# Antibody Fv edits against a universal stress protein

The target is a universal stress protein from a Candidatus Bathyarchaeota archaeon.

Target sequence: MKHHLKKILVGVDGSEYAEKALKQAIEIAQKFSAKVTVVNVYHVPTGQDVSQKILDKAKAILEKASVKFNLVSVLNPNTPKVITDMAEDEKFDLIVVGSRGIGAIHAYLIGSVCNKICYDSPVSVLIVK

Starting Fv, numbered sequentially along each chain: VH: QVQLQQPGADLVRPGVSVKLSCKASGYKLSFYLMNWVKQRPGQGLEWIGMIVPDSGITRLSQKFKDKATLTVDKSSSTAYMQLSSPTSEDSAVYYCARGLGSDEPLEYWGQGTLVTVSA VL: DIVLTQSPASLTVSLGQRATISCRASKSVNSGWGDRMEWYQQKPGQPPKLLIYRASNLASGIPARFSGSGSRTDFTLTINPVEADDVATYYCQQNHNHLLTFGGGTKLEIK

Folding the sequences together gives this model.
Amino acid sequence: MKHHLKKILVGVDGSEYAEKALKQAIEIAQKFSAKVTVVNVYHVPTGQDVSQKILDKAKAILEKASVKFNLVSVLNPNTPKVITDMAEDEKFDLIVVGSRGIGAIHAYLIGSVCNKICYDSPVSVLIVK
Amino acid sequence: QVQLQQPGADLVRPGVSVKLSCKASGYKLSFYLMNWVKQRPGQGLEWIGMIVPDSGITRLSQKFKDKATLTVDKSSSTAYMQLSSPTSEDSAVYYCARGLGSDEPLEYWGQGTLVTVSA
Amino acid sequence: DIVLTQSPASLTVSLGQRATISCRASKSVNSGWGDRMEWYQQKPGQPPKLLIYRASNLASGIPARFSGSGSRTDFTLTINPVEADDVATYYCQQNHNHLLTFGGGTKLEIK
């Protein structure tokens, strides 16, 4: 019995953790015929080009998978708030994130962004390790 | 339904600062950038600046750095632009327009506020 | 700041003809996602209306007789065929690291 999962939100930051999360979200999307929206949140205006490069990598993965997708770049200092607000406002069914972000060195600890998303999320959150 | 509501007109005395409003509805103001654009009668569009509503981070064009101040009241979903020391050169229509990050086509525009600075 | 120079400043064409409007940037407007050039139509008393985004993508609800082309520093808006409803002023706009600039505008009129 399959749950109605139509809209999946994936947070990416250019890390290998975010890439694993994206690949898992794609597998889920294929099973439910869902659309994948990939968001990158950057914190200062001069981060625009880096954000585009992060999303270009996600685009390459998504195009090979033949899933419906959208790519969103957002300038805001509060990554968890953007993701949780976006999920509520645009009625996503699932948030998918990696357990840690770029530059992480502690495999056993959930990153602060991921933890805050889980605490504040209005919808189910899948953390991919 | 995304809407940006601006008052139609504002009559302003010279030198008295004025604060223009743009009330957002149909979306969460916190993660969509707000842009402000000036247009003098019969003239072209001039970008004033943008604000990140959640944090108050701004960018202003060089021309407006000493003229305009951008703010947001998140509780009322309203963005503001304040004009300091208005002169007749500040008489114009002022638009707010919504963008989103680095993919900002300005798709949603307010109807504009006609500011008239009385001589 | 990136300066956008539109030409011509004014253009008069007959109904059914092709109108071509040029926008030149002082620096490349290319980013990771391609060229950041938007085109807007503005009629008197109205706010601007998005026509073309990222140089060549037609905005929702815009007729296919509008098209955009170009790359890096040289961009073109084409209206073919021109109809009476197209009488307006047209603006190009770029976004580099959230320092937006507009072109000076091109007024289109019908003979």
């Amino acid at each position: 019995m399959k749950h109605h999962l139509k809209k999946i939100l994936v947070g990416v930051d250019g890390s290998e953790y975010a890439e694993k999360a994206l690949k898992q979200a794609i597998e889920i999307a294929q099973k439910f015929s869902a659309k994948v929206t990939v968001v990158n949140v950057y914190h200062v205006p001069t981060g625009q080009d880096v954000s585009q490069k992060i999303l270009d990598k996600a685009k390459a993965i998504l195009e090979k998978a033949s899933v419906k997708f959208n790519l969103v770049s957002v300038l805001n200092p509060n990554t968890p708030k953007v993701i949780t607000d976006m999920a509520e406002d645009e009625k996503f069914d699932l948030i998918v994130v990696g357990s840690r972000g770029i530059g992480a060195i502690h495999a056993y600890l959930i990153g602060s962004v991921c933890n805050k998303i889980c605490y504040d999320s209005p919808v189910s959150v899948l953390i991919v390790k | 339904q995304v809407q940006l509501q601006q008052p139609g007109a504002d009559l302003v005395r010279p030198g008295v600062s004025v604060k223009l409003s743009c009330k957002a509805s149909g979306y969460k103001l916190s993660f969509y950038l707000m842009n402000w654009v000036k247009q003098r009668p019969g003239q072209g569009l001039e970008w004033i600046g943008m604000i990140v509503p959640d944090s108050g981070i701004t960018r202003l064009s060089q021309k407006f750095k000493d003229k305009a101040t951008l703010t947001v009241d998140k509780s009322s979903s309203t963005a503001y632009m304040q004009l300091s020391s208005p002169t007749s050169e500040d008489s114009a229509v002022y638009y707010c327009a919504r963008g989103l990050g680095s993919d900002e086509p300005l798709e949603y525009w307010g109807q504009g506020t006609l500011v008239t600075v009385s001589a | 700041d990136i300066v956008l120079t539109q030409s011509p400043a004014s253009l008069t064409v007959s109904l059914g003809q092709r109108a071509t409007i040029s926008c030149r940037a002082s620096k490349s407007v290319n980013s990771g996602w391609g060229d950041r050039m938007e085109w807007y139509q503005q009629k008197p008393g109205q706010p601007p209306k998005l026509l073309i985004y990222r140089a060549s993508n037609l905005a929702s609800g815009i007729p296919a007789r509008f098209s955009g082309s170009g790359s890096r520093t040289d961009f073109t808006l084409t209206i073919n065929p021109v109809e009476a409803d197209d009488v307006a002023t047209y603006y190009c706009q770029q976004n580099h690291n959230h320092l937006l600039t507009f072109g000076g505008g091109t007024k289109l009129e019908i003979k």

Every structure and binding outcome here comes from computation rather than experiment.

## Heavy p.Val52Pro

Computed for heavy p.Val52Pro: weaker binding than the starting design, which remains the parent. Heavy Val52, in CDR-H2, rests against target Leu75. Proline may distort the backbone here, but the variant cannot be placed reliably, so its contacts are unknown.

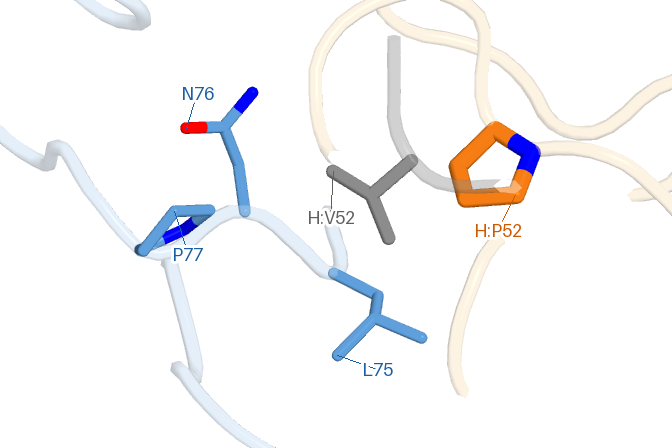
Heavy p.Val52Pro near target Leu75, Asn76 and Pro77, with the old side chain gray, the new one orange and target residues blue. Each close-up shows one of several predicted models, with close polar atoms joined by dashes; only those that persist from model to model count as bonds in the text.

## Heavy p.Ser102Val + light p.Trp33Tyr

Relative to the parent, this pair is predicted to weaken the association and is dropped. Heavy Ser102 (CDR-H3) hydrogen-bonds to target Ser73, while light Trp33 (CDR-L1) covers target Gln52, Leu55 and Leu71. The edits remove a hydroxyl and shrink a ring, but the resulting pose is too uncertain to interpret.

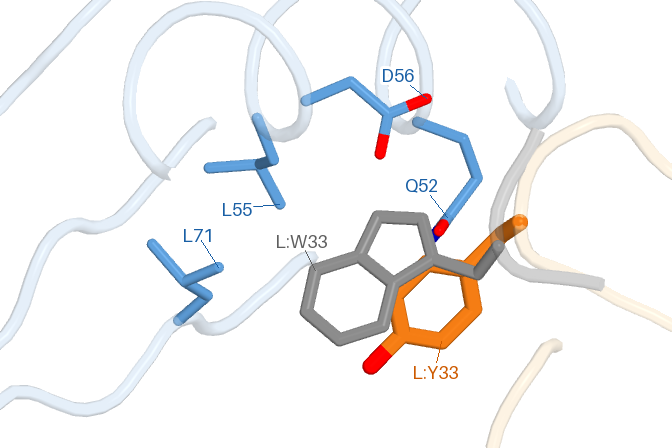
Light p.Trp33Tyr, overlaid on the parent's pose, near target Gln52, Leu55 and Leu71.

## Heavy p.Ser102Thr + light p.His98Tyr

The predicted effect of these edits on binding is unfavorable, and the parent stands. Threonine keeps the hydroxyl at heavy 102. Tyrosine enlarges light His98 (CDR-L3), which hydrogen-bonds to target Tyr42 and touches Pro45 and Leu75. Crowding is possible, though again no dependable pose emerges.

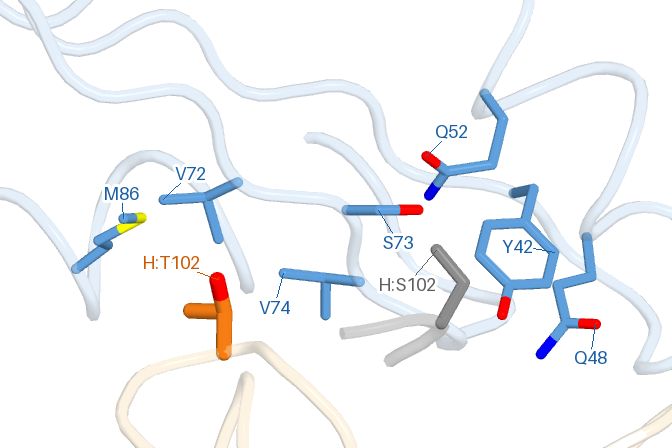
Heavy p.Ser102Thr, overlaid on the parent's pose, near target Gln48 and Ser73.

## Heavy p.Tyr32Arg + p.Asp103Pro

Computed for this pair: tighter binding, making it the new parent. In CDR-H1, heavy Arg32 replaces tyrosine's hydrogen bond to target Glu90 with salt bridges to Asp89 and Glu90. Heavy 103 stays peripheral as proline, and light Arg36 gains a salt bridge to target Asp49. Charge complementarity plausibly helps, although neither edit is isolated.

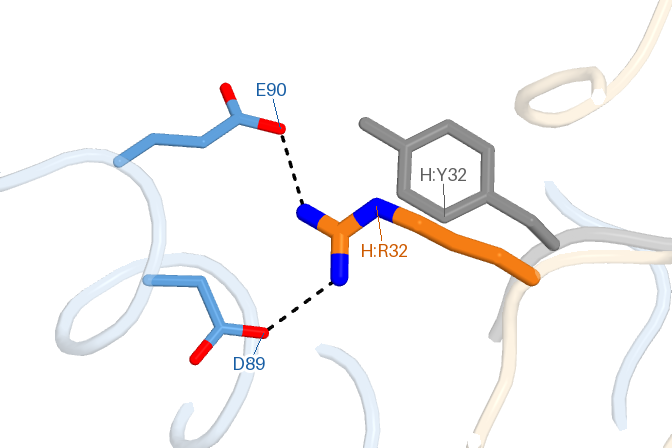
Heavy p.Tyr32Arg beside target Asp89 and Glu90.

## Heavy p.Tyr27Arg

Relative to the parent, heavy p.Tyr27Arg is predicted to strengthen the association and is kept. The tyrosine has no stable target contact, whereas arginine forms a salt bridge with target Glu90, suggesting that this acidic helix suits a long cationic side chain. Heavy Phe31 gains a backbone hydrogen bond to target Asn76, while heavy Lys28 loses its salt bridge to target Asp85.

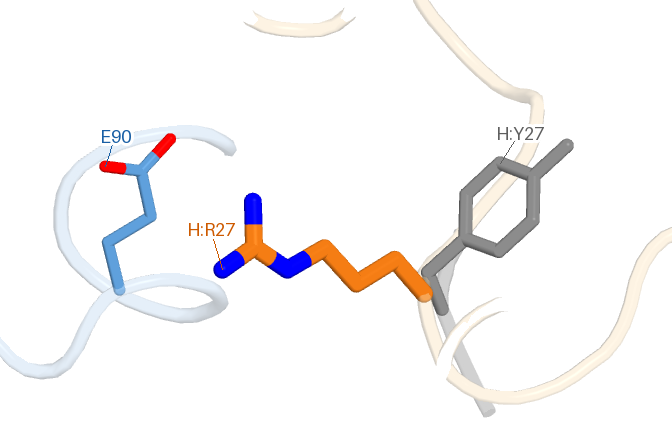
Heavy p.Tyr27Arg beside target Glu90.

## Heavy p.Ser55Phe + p.Ser102Val

The modelled effect on binding is unfavorable, so both edits are dropped. Heavy Phe55 extends the contact with target Pro77 to Asn78. Heavy Val102 adds target Leu55 and Leu71 but gives up serine's hydrogen bond to the target Ser73 backbone. Heavy Asp54 also loses its salt bridge to target Lys81. The polar losses may outweigh the added packing.

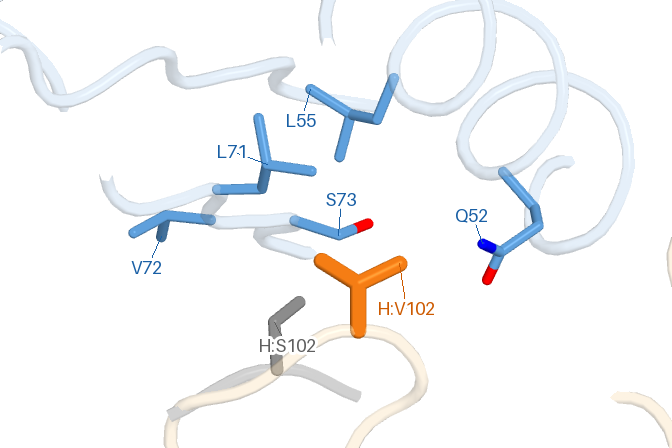
Heavy p.Ser102Val among target Leu55, Leu71, Val72 and Ser73.

## Heavy p.Leu33Phe

Computed for heavy p.Leu33Phe: much weaker binding, leaving the parent in place. Both side chains meet target Leu75. With phenylalanine, however, heavy Phe31 and Val52 lose their contacts with target Asn76, and heavy Asp54 approaches the like-charged target Asp85. The larger ring probably displaces its neighbors.

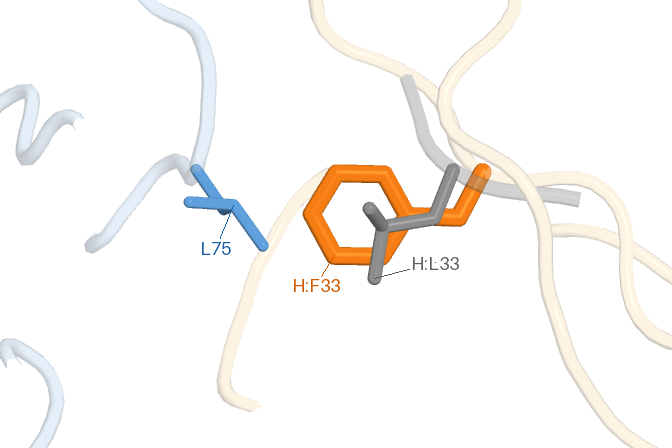
Heavy p.Leu33Phe against target Leu75.

## Heavy p.Arg32Tyr + p.Leu33Val

Relative to the parent, these edits leave the predicted association essentially unaltered and are not kept. Heavy Arg32 now only grazes target Val72, and tyrosine finds no lasting partner, so little appears to be lost there. Heavy Val33 scarcely reaches target Leu75. This position seems to tolerate less bulk better than more.

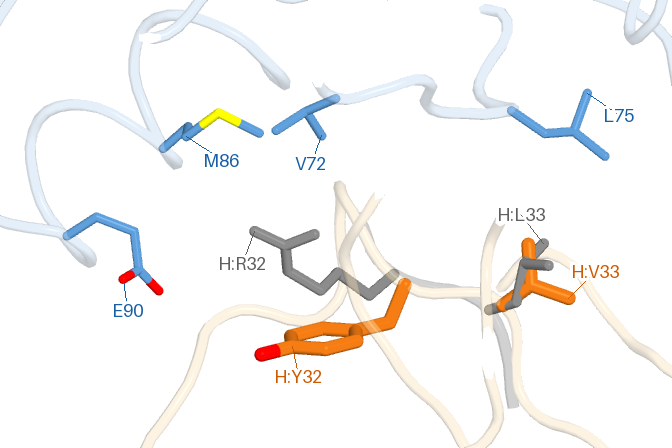
Heavy p.Arg32Tyr + p.Leu33Val near target Val72, Leu75 and Glu90.

## Heavy p.Leu100Tyr + p.Ser102Val + light p.Trp33Lys + p.Arg36Tyr

The predicted effect on binding is favorable, and all four edits enter the parent. Where leucine had no steady partner, heavy Tyr100 lies against target Val72 and hydrogen-bonds to Glu90. Heavy Val102 again reaches target Leu55 and Leu71 at the cost of serine's hydrogen bond, but this time heavy Gly101 bonds backbone to backbone with target Ser73.

Light Lys33 leaves tryptophan's site on target Gln52 and Leu55 for the acidic Asp56. Light Tyr36 exchanges a salt bridge to target Asp49 for hydrogen bonds to that residue and the Gln48 backbone. No edit can be credited alone, and heavy Val102 also appears in variants predicted to bind more weakly.

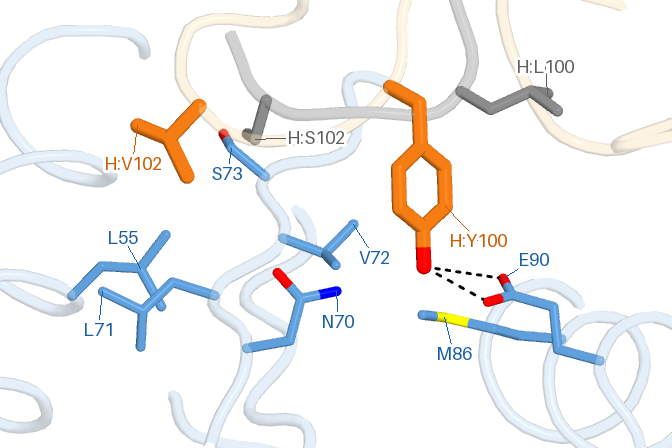
Heavy p.Leu100Tyr + p.Ser102Val near target Leu55, Leu71, Val72, Ser73 and Glu90.

## Heavy p.Phe31Tyr + light p.Tyr36Phe

Computed for this pair: tighter binding, and both edits carry forward. Heavy Tyr31 retains the ring contacts with target Val74, Val82, Asp85 and Met86 and adds a hydrogen bond to Glu90. Light Phe36 gives up its hydrogen bonds and rests on target Gln48 and Gln52. The backbones of heavy Lys28 and Leu29 now bond to target Asp89. Firmer anchoring of CDR-H1 is a plausible cause, though the edits are not separated.

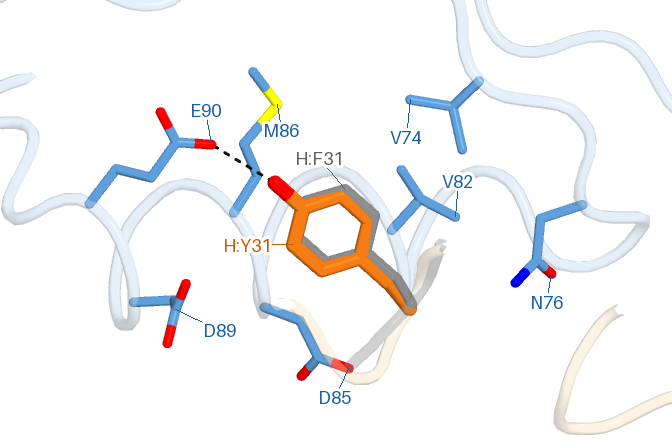
Heavy p.Phe31Tyr among target Val74, Val82, Asp85, Met86 and Glu90.

## Heavy p.Asp54Leu + p.Arg59Glu

Relative to the parent, the pair is predicted to weaken the association sharply and is discarded. Heavy Leu54 adds contact with target Asn76 but removes a negative charge beside Lys81. Heavy Glu59 largely loses arginine's contact with target Pro45, and heavy Ile57 loses it too. The backbone bonds to target Asp89 also disappear, suggesting a shift that spreads beyond CDR-H2.

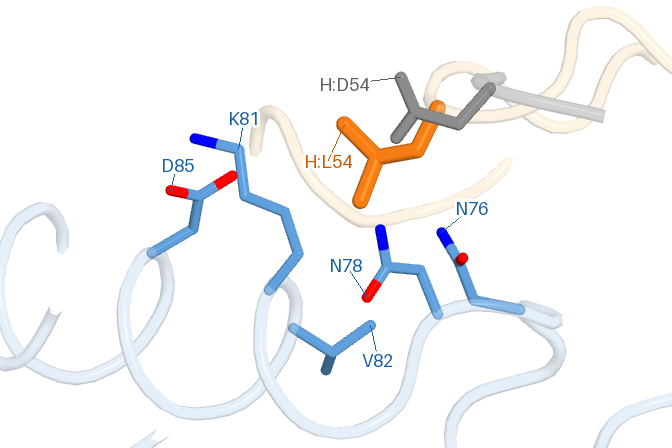
Heavy p.Asp54Leu near target Asn76 and Lys81.

## Heavy p.Tyr31Leu + p.Pro103Thr

The computed effect on binding is strongly unfavorable, and the parent is retained. Leucine lacks the ring and hydroxyl with which heavy Tyr31 engages the target, whereas heavy Pro103 only brushes target Gln48 and Ser73. Losing the tyrosine is the likelier cause, but there is no trustworthy pose to confirm it.

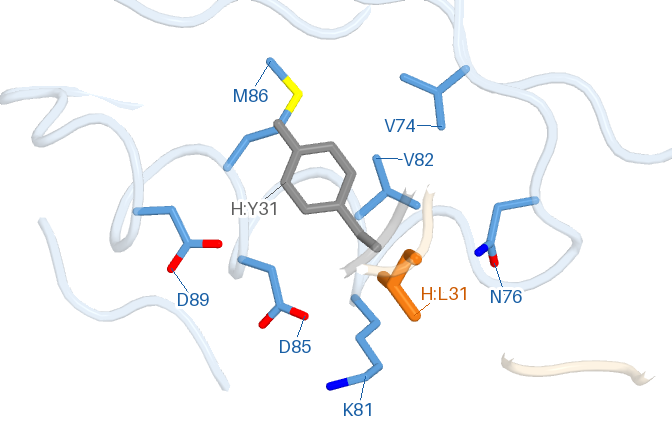
Heavy p.Tyr31Leu near target Val74, Val82, Asp85 and Met86.

## Heavy p.Arg59Ile + p.Tyr100Ser

Computed for these edits: far weaker binding, so neither is kept. Heavy Ile59 preserves contact with target Pro45. Heavy Ser100 hardly reaches target Val72 and loses the hydrogen bond to Glu90, suggesting that a hydroxyl needs tyrosine's reach here. The backbone bonds to target Asp89 are again lost.

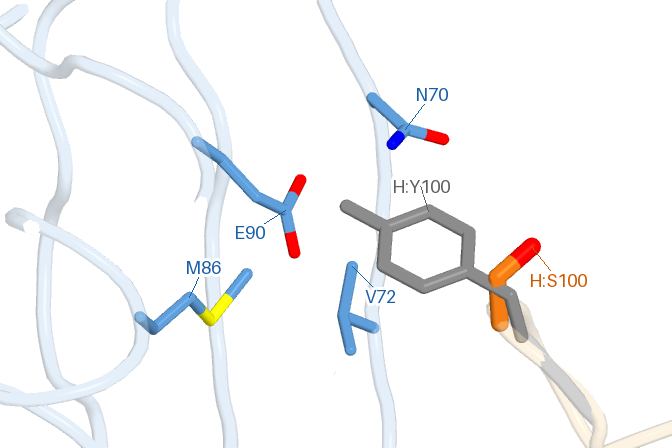
Heavy p.Tyr100Ser near target Val72 and Glu90.

## Heavy p.Val52Thr + p.Gly101Ala

Relative to the parent, this pair is expected to weaken the association and is dropped. The more polar heavy Thr52 moves from target Leu75 and Asn76 to Pro77. Heavy Ala101 loses the backbone bond to target Ser73, perhaps because that geometry needs glycine's flexibility. Heavy Arg32 gains a salt bridge to target Glu90 as heavy Arg27 loses its own.

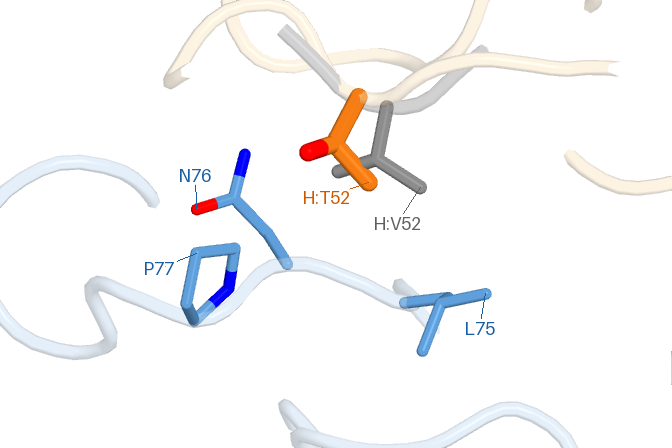
Heavy p.Val52Thr near target Leu75, Asn76 and Pro77.

## Heavy p.Arg27Ala + p.Tyr100Thr + light p.Gly32His + p.Lys33Arg

The predicted effect on binding is strongly unfavorable, and the parent stands. Heavy Ala27 forfeits salt bridges to target Asp89 and Glu90, and heavy Thr100 loses hold of target Val72 and Glu90. Light His32 gains contact with target Lys53 and a hydrogen bond to Asp56, but light Arg33 loses lysine's contacts with that aspartate. The heavy-chain losses may dominate, though this is untested.

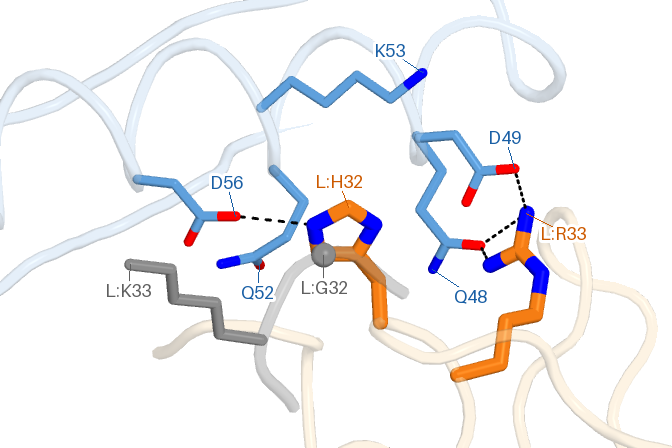
Light p.Gly32His + p.Lys33Arg near target Lys53 and Asp56, with the parent overlaid on the new pose.

## Final design and target preferences

The best design carries heavy p.Tyr27Arg + p.Phe31Tyr + p.Tyr32Arg + p.Leu100Tyr + p.Ser102Val + p.Asp103Pro and light p.Trp33Lys + p.Arg36Phe. It is predicted to bind far better than the start, with a confidently modelled interface.

Final sequences: VH: QVQLQQPGADLVRPGVSVKLSCKASGRKLSYRLMNWVKQRPGQGLEWIGMIVPDSGITRLSQKFKDKATLTVDKSSSTAYMQLSSPTSEDSAVYYCARGYGVPEPLEYWGQGTLVTVSA VL: DIVLTQSPASLTVSLGQRATISCRASKSVNSGKGDFMEWYQQKPGQPPKLLIYRASNLASGIPARFSGSGSRTDFTLTINPVEADDVATYYCQQNHNHLLTFGGGTKLEIK

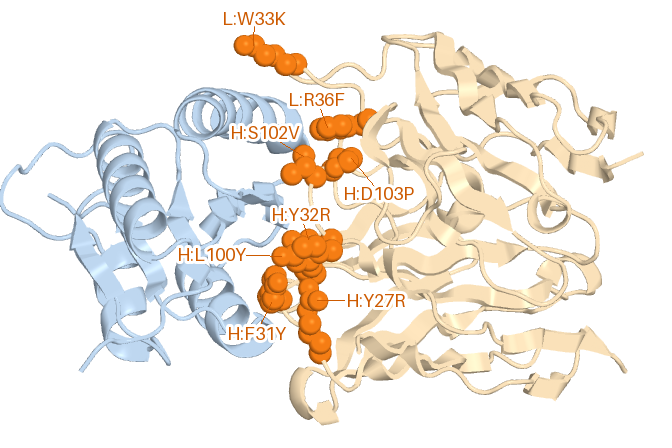
The final complex, with the target pale blue, the binder pale orange and side chains that differ from the start as orange spheres.

The predictions favor arginine at heavy 27 facing target Asp89 and Glu90, and tyrosines at heavy 31 and 100 that cover nonpolar surface while bonding to that glutamate. Along the target strand from Leu71 to Leu75, they favor glycine at heavy 101 and modest aliphatic side chains at heavy 33 and 52, with valine accommodated at heavy 102. With less direct support, they favor lysine at light 33 near target Asp56, phenylalanine at light 36 against target Gln48, and histidine at light 98 beside target Tyr42.

They disfavor phenylalanine at heavy 33 and proline at heavy 52. Combined edits also argue against shrinking either tyrosine, or removing the charge at heavy 54 while reversing it at heavy 59.